# Side-chain edits at a nanobody interface with BolA

Target, BolA from Protostomia: MPVLQSQVENKLRERLDPIFLKVEDFSDGCGFKYNIFIVSKQFEGQSLLQRQRLVNEILKEEMNDIHALTQKCVTPEQWEKMVAENPDLAKQDQVQKPSDSTKKCEFHQH

Starting nanobody, numbered sequentially along its chain: EVQLLESGGGEVQPGGSLRLSCAASGFTLSDYISSWYRQAPGKQREWVSVIFRSGRTYYAESVKGRFTISRDNAKNTLYLQMSSLRAEDTAVYYCTSIRLGRGTGLIEGQYWGQGTLVTVKP

Structure prediction before any mutation:
Amino acid sequence: MPVLQSQVENKLRERLDPIFLKVEDFSDGCGFKYNIFIVSKQFEGQSLLQRQRLVNEILKEEMNDIHALTQKCVTPEQWEKMVAENPDLAKQDQVQKPSDSTKKCEFHQH
Amino acid sequence: EVQLLESGGGEVQPGGSLRLSCAASGFTLSDYISSWYRQAPGKQREWVSVIFRSGRTYYAESVKGRFTISRDNAKNTLYLQMSSLRAEDTAVYYCTSIRLGRGTGLIEGQYWGQGTLVTVKP
């Protein structure tokens, strides 16, 4: 797991105390790219925009090194509804993709 | 042994009502998130309704205002009260229960019933 991904995960766990956290790394060696899925009680009562702003503030320092970030921030009840509608989302055989820090970017250096 | 057993299906006229039951054994329903699904011939299984451990409920748009999910904790039984039935409600109805792990948010246990057929004849 890359050091930046661990830093992102650690900050999110410390600040949001999520019941479910998934950080998907799709970096290709040209820059760090993450999809973040967060289930936290702290999102209760907040709009979608407020939740995204909170995550961006938590990750303010790390954003300097992140080239692409998508996030989905839901409450525990929203998560339970998603799982009730599609149980495959919460199956325990989900595997976090290994990072490949030696992979070179396919874009030419300029 | 864990079991979910549906009953109450049958044939009904449009506009009629039916009450489906789902009796649970081997586990406590109120510790689980419980749902009804249905599958019409030739179609994919679709979600109908859910009742949370708290008792809060949600419904698919197609059944809102016509169907009511409920749970009787003393009888360990899940219900689906169906009213204003339409031909498109014809399907095999299944109950399911899911328990999510504390601190992981992943499925710890999941059970399905065998289904009960509801037929709405024109």

All structures and binding outcomes described here are computed predictions, not measurements.

## CDR3 and the edge of CDR2

Round 1 applies G105→A/Q110→R to the binder's CDR3, and predicted binding is greatly reduced against the starting design, which remains the reference. G105 hydrogen-bonds through its backbone to target I19 and W79, while Q110 only grazes target P87. The variant cannot be placed reliably. An added methyl may disturb the close backbone approach at 105, but the two edits are not separated.

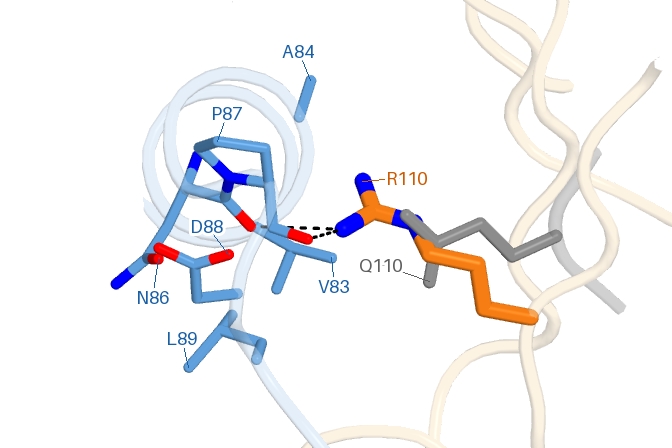
Binder Q110→R near target V83, P87 and D88, with the old side chain gray, the new one orange and target residues blue. These views use one predicted model apiece and draw its polar contacts as dashes; the text counts only contacts that most of the models share.

Round 2, G103→W/Q110→Y in CDR3, leaves predicted binding essentially unchanged. Tryptophan makes no more than the glycine's marginal contact with target I19. Tyrosine lies against target P87 and K91, but the added contact brings no evident gain, and neither edit is kept.

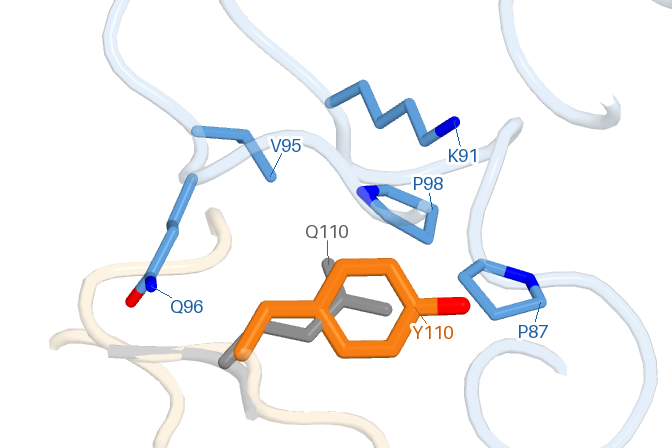
Binder Q110→Y near target P87 and K91, with the old binder overlaid on the new pose.

Round 3 combines R56→K in CDR2 with E108→T in CDR3, and the calculation shows no preference. Lysine preserves the positive charge and the salt bridge to target E77, while neither residue at 108 makes lasting contact with BolA. The reference stays.

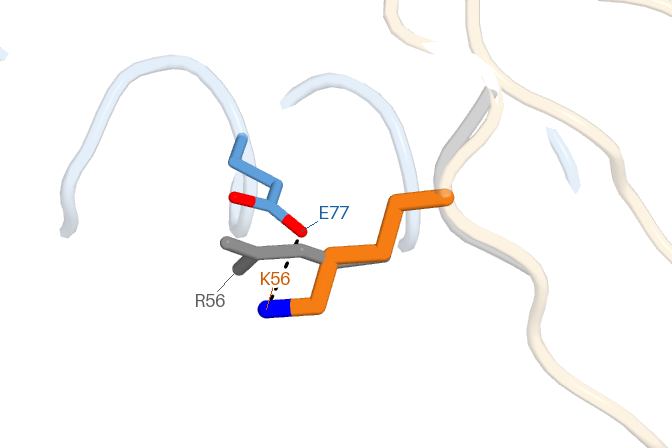
Binder R56→K beside target E77, with the old binder overlaid on the new pose.

## The surface facing the target helix

Round 4, F52→D/L100→F/Q110→R, is strongly disfavored by the calculation and is dropped. In the reference, F52 of CDR2 rests on target E77, E80 and K81, and L100 of CDR3 meets target V83. No dependable complex emerges for the variant. Repulsion between aspartate and the two glutamates is plausible, although either CDR3 edit could contribute.

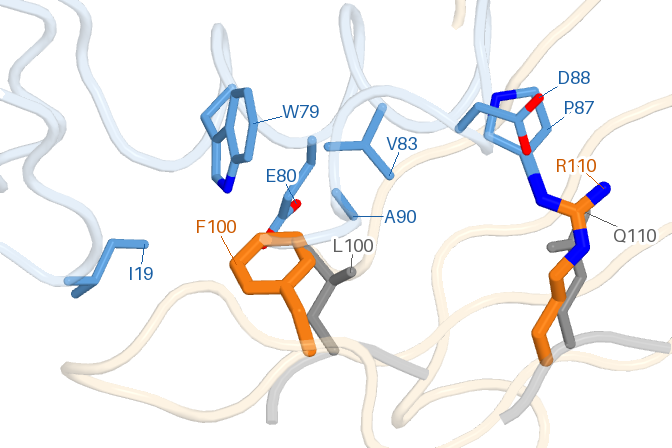
Binder L100→F/Q110→R among target W79, V83 and P87.

In round 5, I33→A/Q110→L improves predicted binding and becomes the reference. Shortening residue 33 in CDR1 removes its contact with target E80, and leucine at 110 only brushes target P87 and K91. These contacts do not explain the gain, and neither edit can be credited alone.

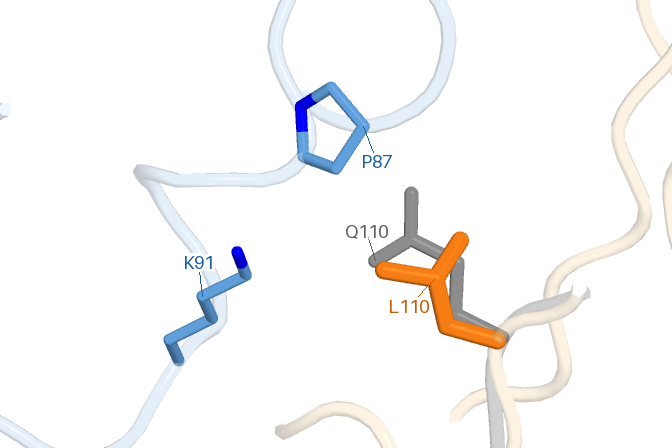
Binder Q110→L beside target P87 and K91.

Round 6 introduces F52→K/Y58→H/G103→Y, which the calculation favors. Lysine retains the phenylalanine's contacts with target E80 and K81, adding a salt bridge to target E77 and a hydrogen bond to its backbone. In CDR2, H58 stays against target K81 but loses the tyrosine's hydrogen bond to E77, while Y103 hardly reaches target I19. Elsewhere, binder A33 and R53 gain contacts with E80 and binder I107 with V83, though binder R56 no longer lies against E77. A positive charge may suit this acidic patch, but its effect is not isolated. All three edits carry forward.

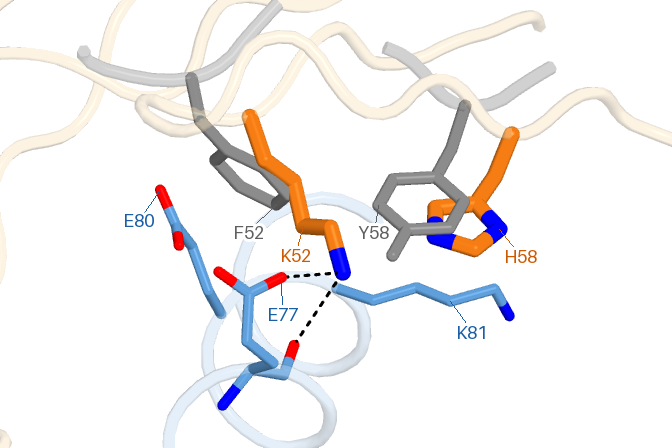
Binder F52→K/Y58→H with target E77, E80 and K81.

With S35→G/I98→L in round 7, predicted binding falls sharply, so the reference holds. S35 of CDR1 lightly touches target A84, and I98 of CDR3 sits on target V83 and P87. The variant has no trustworthy placement. Glycine may loosen the local structure, or leucine's different branching may fit this nonpolar patch poorly.

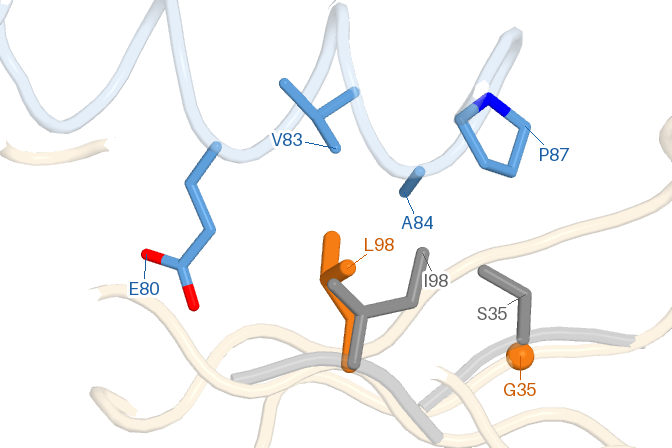
Binder S35→G/I98→L near target V83, A84 and P87, overlaid on the earlier design's pose.

Round 8, K52→L/H58→Y, is favored by the calculation and supplies the new reference. Leucine gives up the salt bridge and hydrogen bond to target E77 yet still covers E77, E80 and K81. The restored tyrosine, like histidine, leans on target K81. Charged residues have nonpolar stems, so fit against those stems may matter more than charge at 52, although the gain could equally come from Y58.

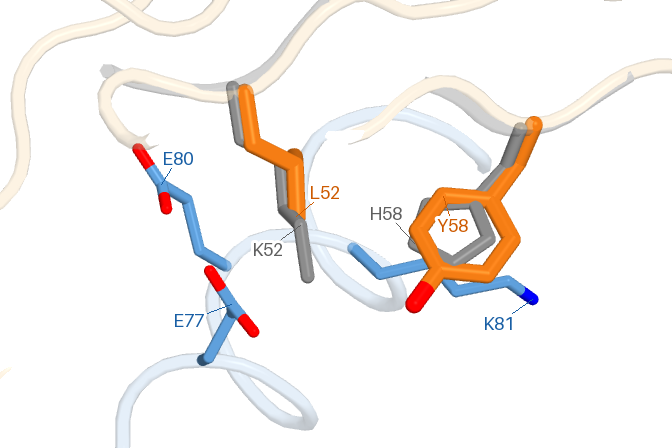
Binder K52→L/H58→Y with target E77, E80 and K81.

## The CDR3 backbone and neighboring contacts

Round 9 makes A33→R/G105→M/I107→L, and predicted binding is greatly reduced. In the reference, A33 contacts target E80, G105 bonds to target I19 and W79, and I107 spans target V83, P87, A90 and K91 while pairing its backbone with A90. The variant's position is unresolved, and it is discarded. Long side chains replacing two very small residues may crowd the interface.

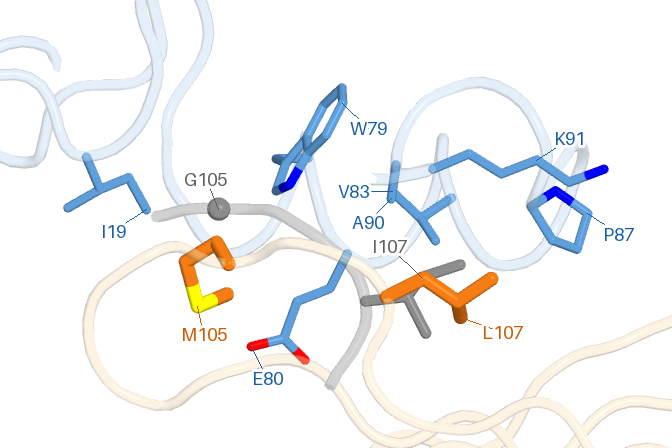
Binder G105→M/I107→L among target I19, W79, P87 and A90.

Predicted binding is about the same after round 10, Y58→D/I98→V/R102→S, and the edits are not retained. Aspartate forms a salt bridge with target K81 but also approaches the like charge of target E85, so the effects may cancel. Valine contacts target A84 in place of V83 and P87. Residue 102 in CDR3 stays at the fringe of target I19.

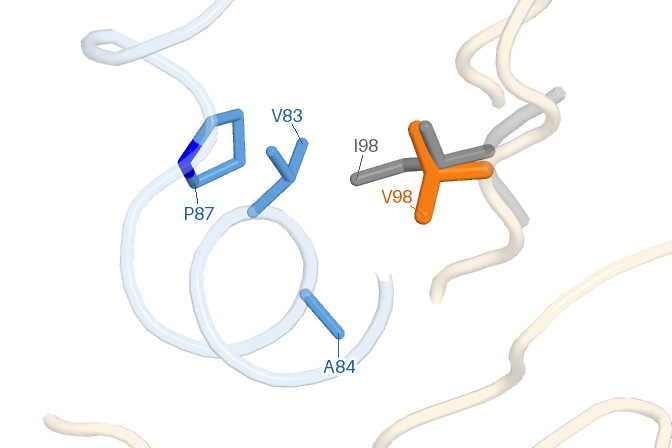
Binder I98→V near target V83, A84 and P87.

Round 11, R53→L/G105→P/I107→L, is disfavored and set aside. Leucine at 53 in CDR2 keeps the backbone hydrogen bond to target E80 but loses the salt bridge. Proline, which has no amide hydrogen, loses the backbone bond to target I19, while keeping that to W79 and contacting F20 and V95. L107 still bonds to target A90, but binder L106 slips off target F20 and A90. Either lost polar link, or the shifted loop, could account for the decline.

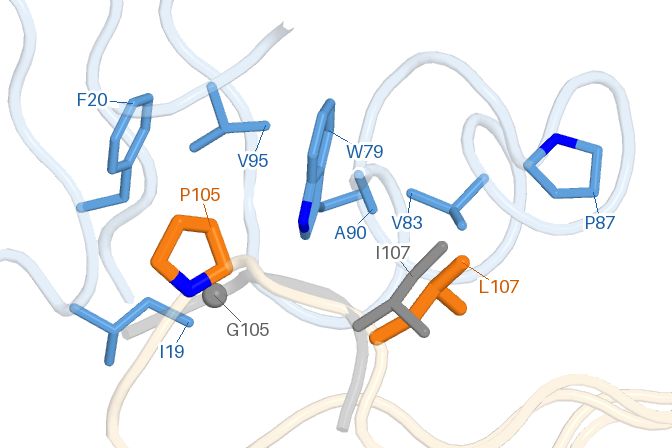
Binder G105→P/I107→L with target I19, F20, W79 and A90.

## CDR2 packing and the CDR3 tip

In round 12, S35→D/L52→Y greatly reduces predicted binding, leaving the reference in place. S35 lies just within reach of target A84, and L52 fits against target E77, E80 and K81. With no reliable model of the new complex, the cause is uncertain: aspartate brings negative charge toward an acidic helix, and tyrosine may be too bulky.

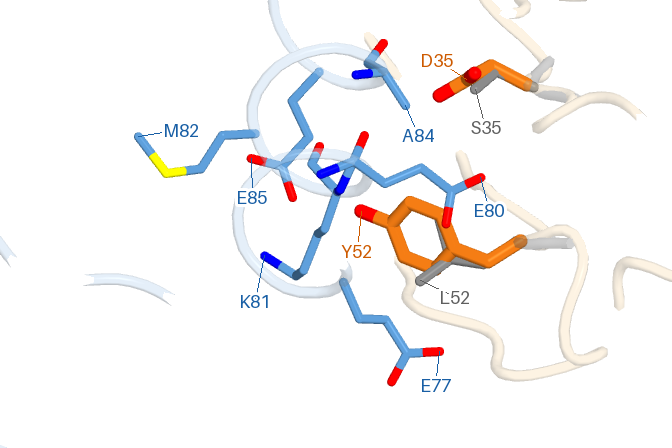
Binder S35→D/L52→Y near target E80, K81 and A84, overlaid on the earlier design's pose.

Round 13 tests Y58→R/L106→R, which the calculation strongly disfavors. R58 still touches target K81 but now sets two positive charges close together. In CDR3, L106 contacts target F20, A90 and Q92, whereas arginine keeps only F20. Repulsion and lost packing are both plausible costs, and neither edit is adopted.

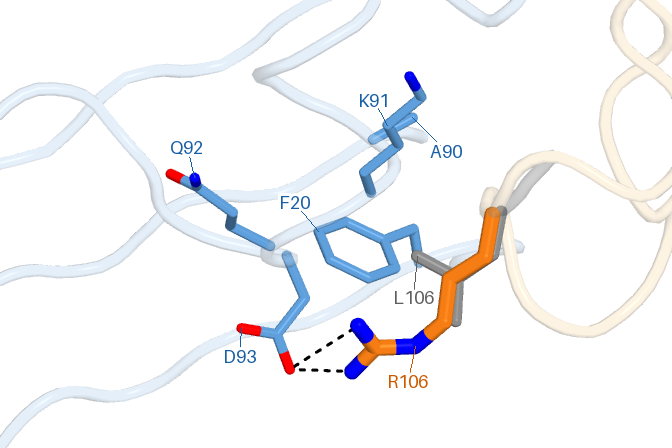
Binder L106→R with target F20, A90 and Q92.

After L52→R/R102→F/G105→I in round 14, predicted binding is far weaker, and the reference stands. The edits replace the leucine on target E77, E80 and K81, an arginine skimming target I19, and the glycine bonded to I19 and W79. No credible arrangement results. A branched side chain at 105 may obstruct those bonds. Positive charge alone at 52 is a less likely cause, since lysine there belongs to a favored design.

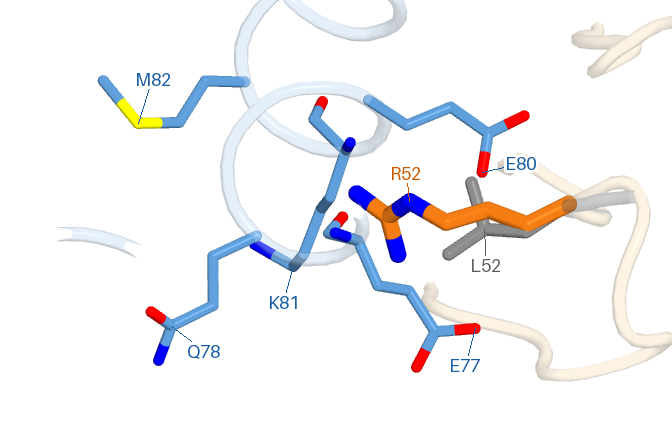
Binder L52→R near target E77, E80 and K81, overlaid on the earlier design's pose.

Round 15, L100→P/G105→S, is heavily disfavored and is not kept. Proline retains the leucine's contacts with target W79 and E80 but loses V83. Serine forfeits the glycine's hydrogen bonds and merely grazes target F20. Although binder Y103 picks up a backbone bond to target I19, binder I107 loses its bond to A90 and its contact with P87, suggesting that the loop seats differently.

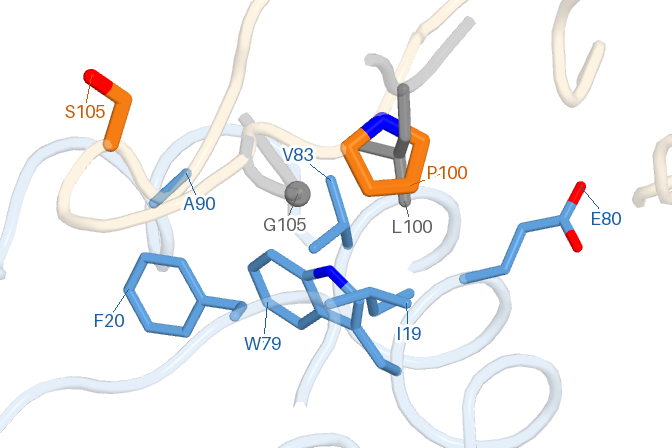
Binder L100→P/G105→S among target I19, F20, W79 and V83.

Round 16 pairs L52→Y/Y58→H, and predicted binding drops steeply. Y52 touches target E80 and K81 but not E77, while H58 remains on K81. Binder S54 loses its hydrogen bond to target E77, and binder R53 and I107 lose packing against E80 and V83, respectively. Because H58 also occurs in a favored design, displacement by the larger residue at 52 seems the likelier cause. Both edits are dropped.

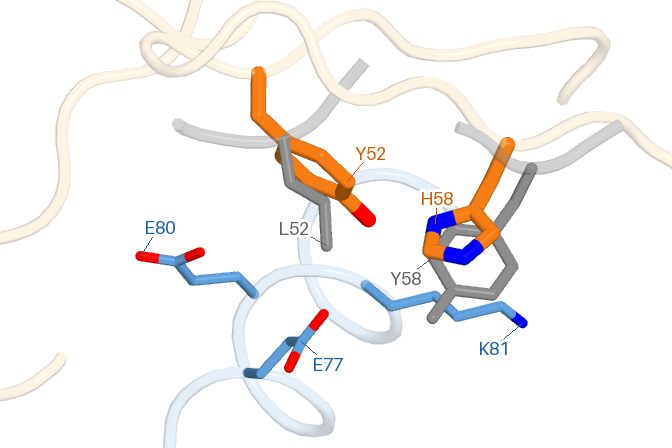
Binder L52→Y/Y58→H with target E77, E80 and K81.

Round 17, R56→S/L110→Q, leaves predicted binding about level and the reference unaltered. Serine replaces the salt bridge to target E77 with a hydrogen bond, and glutamine, like leucine, scarcely meets target P87. Neither the charge at 56 nor the leucine at 110 appears essential.

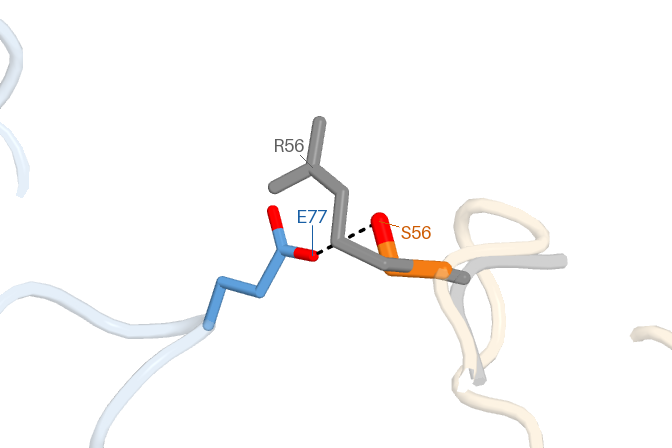
Binder R56→S beside target E77.

## The interface as a whole

The best design is the round 8 reference, which differs from the start by I33→A/F52→L/G103→Y/Q110→L. Its predicted binding is greatly improved over the start, and its interface is modelled with moderate confidence.

Final sequence: EVQLLESGGGEVQPGGSLRLSCAASGFTLSDYASSWYRQAPGKQREWVSVILRSGRTYYAESVKGRFTISRDNAKNTLYLQMSSLRAEDTAVYYCTSIRLGRYTGLIEGLYWGQGTLVTVKP

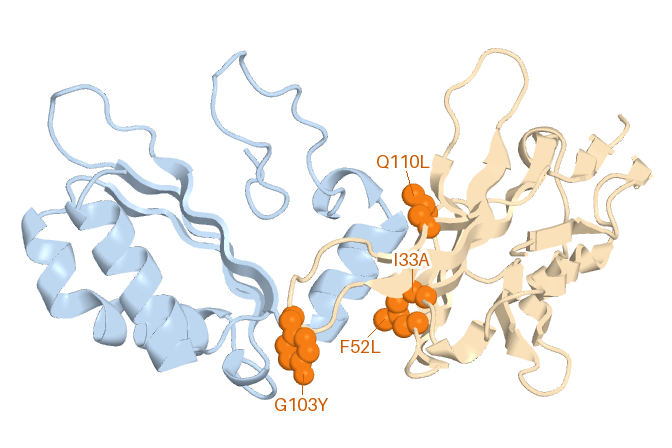
The final complex, with BolA pale blue, the binder pale orange and side chains that differ from the start as orange spheres.

Along the target helix from E77 to E85, the predictions favor compact packing bordered by polar contacts. The preferred binder combines a small residue at 33, leucine at 52 and tyrosine at 58, with R53 paired to target E80 and hydrogen-bond donors at 54 and 56 facing target E77. Binder Y37, W47 and V50 cover target A84 and E85, though they are never varied.

In CDR3, the predictions favor glycine at 105, bonded to target I19 and W79, and aliphatic side chains at 98, 100, 106 and 107 over target F20, V83, P87 and A90. Peripheral binder positions 102, 103, 108 and 110 appear more tolerant, although both designs with R110 fare poorly.

Changes to avoid include replacing G105, placing aspartate, tyrosine or arginine at 52, altering S35, and introducing proline at 100 or arginine at 58 or 106. Each appears only alongside other edits, so these cautions are inferences from predicted outcomes of combinations.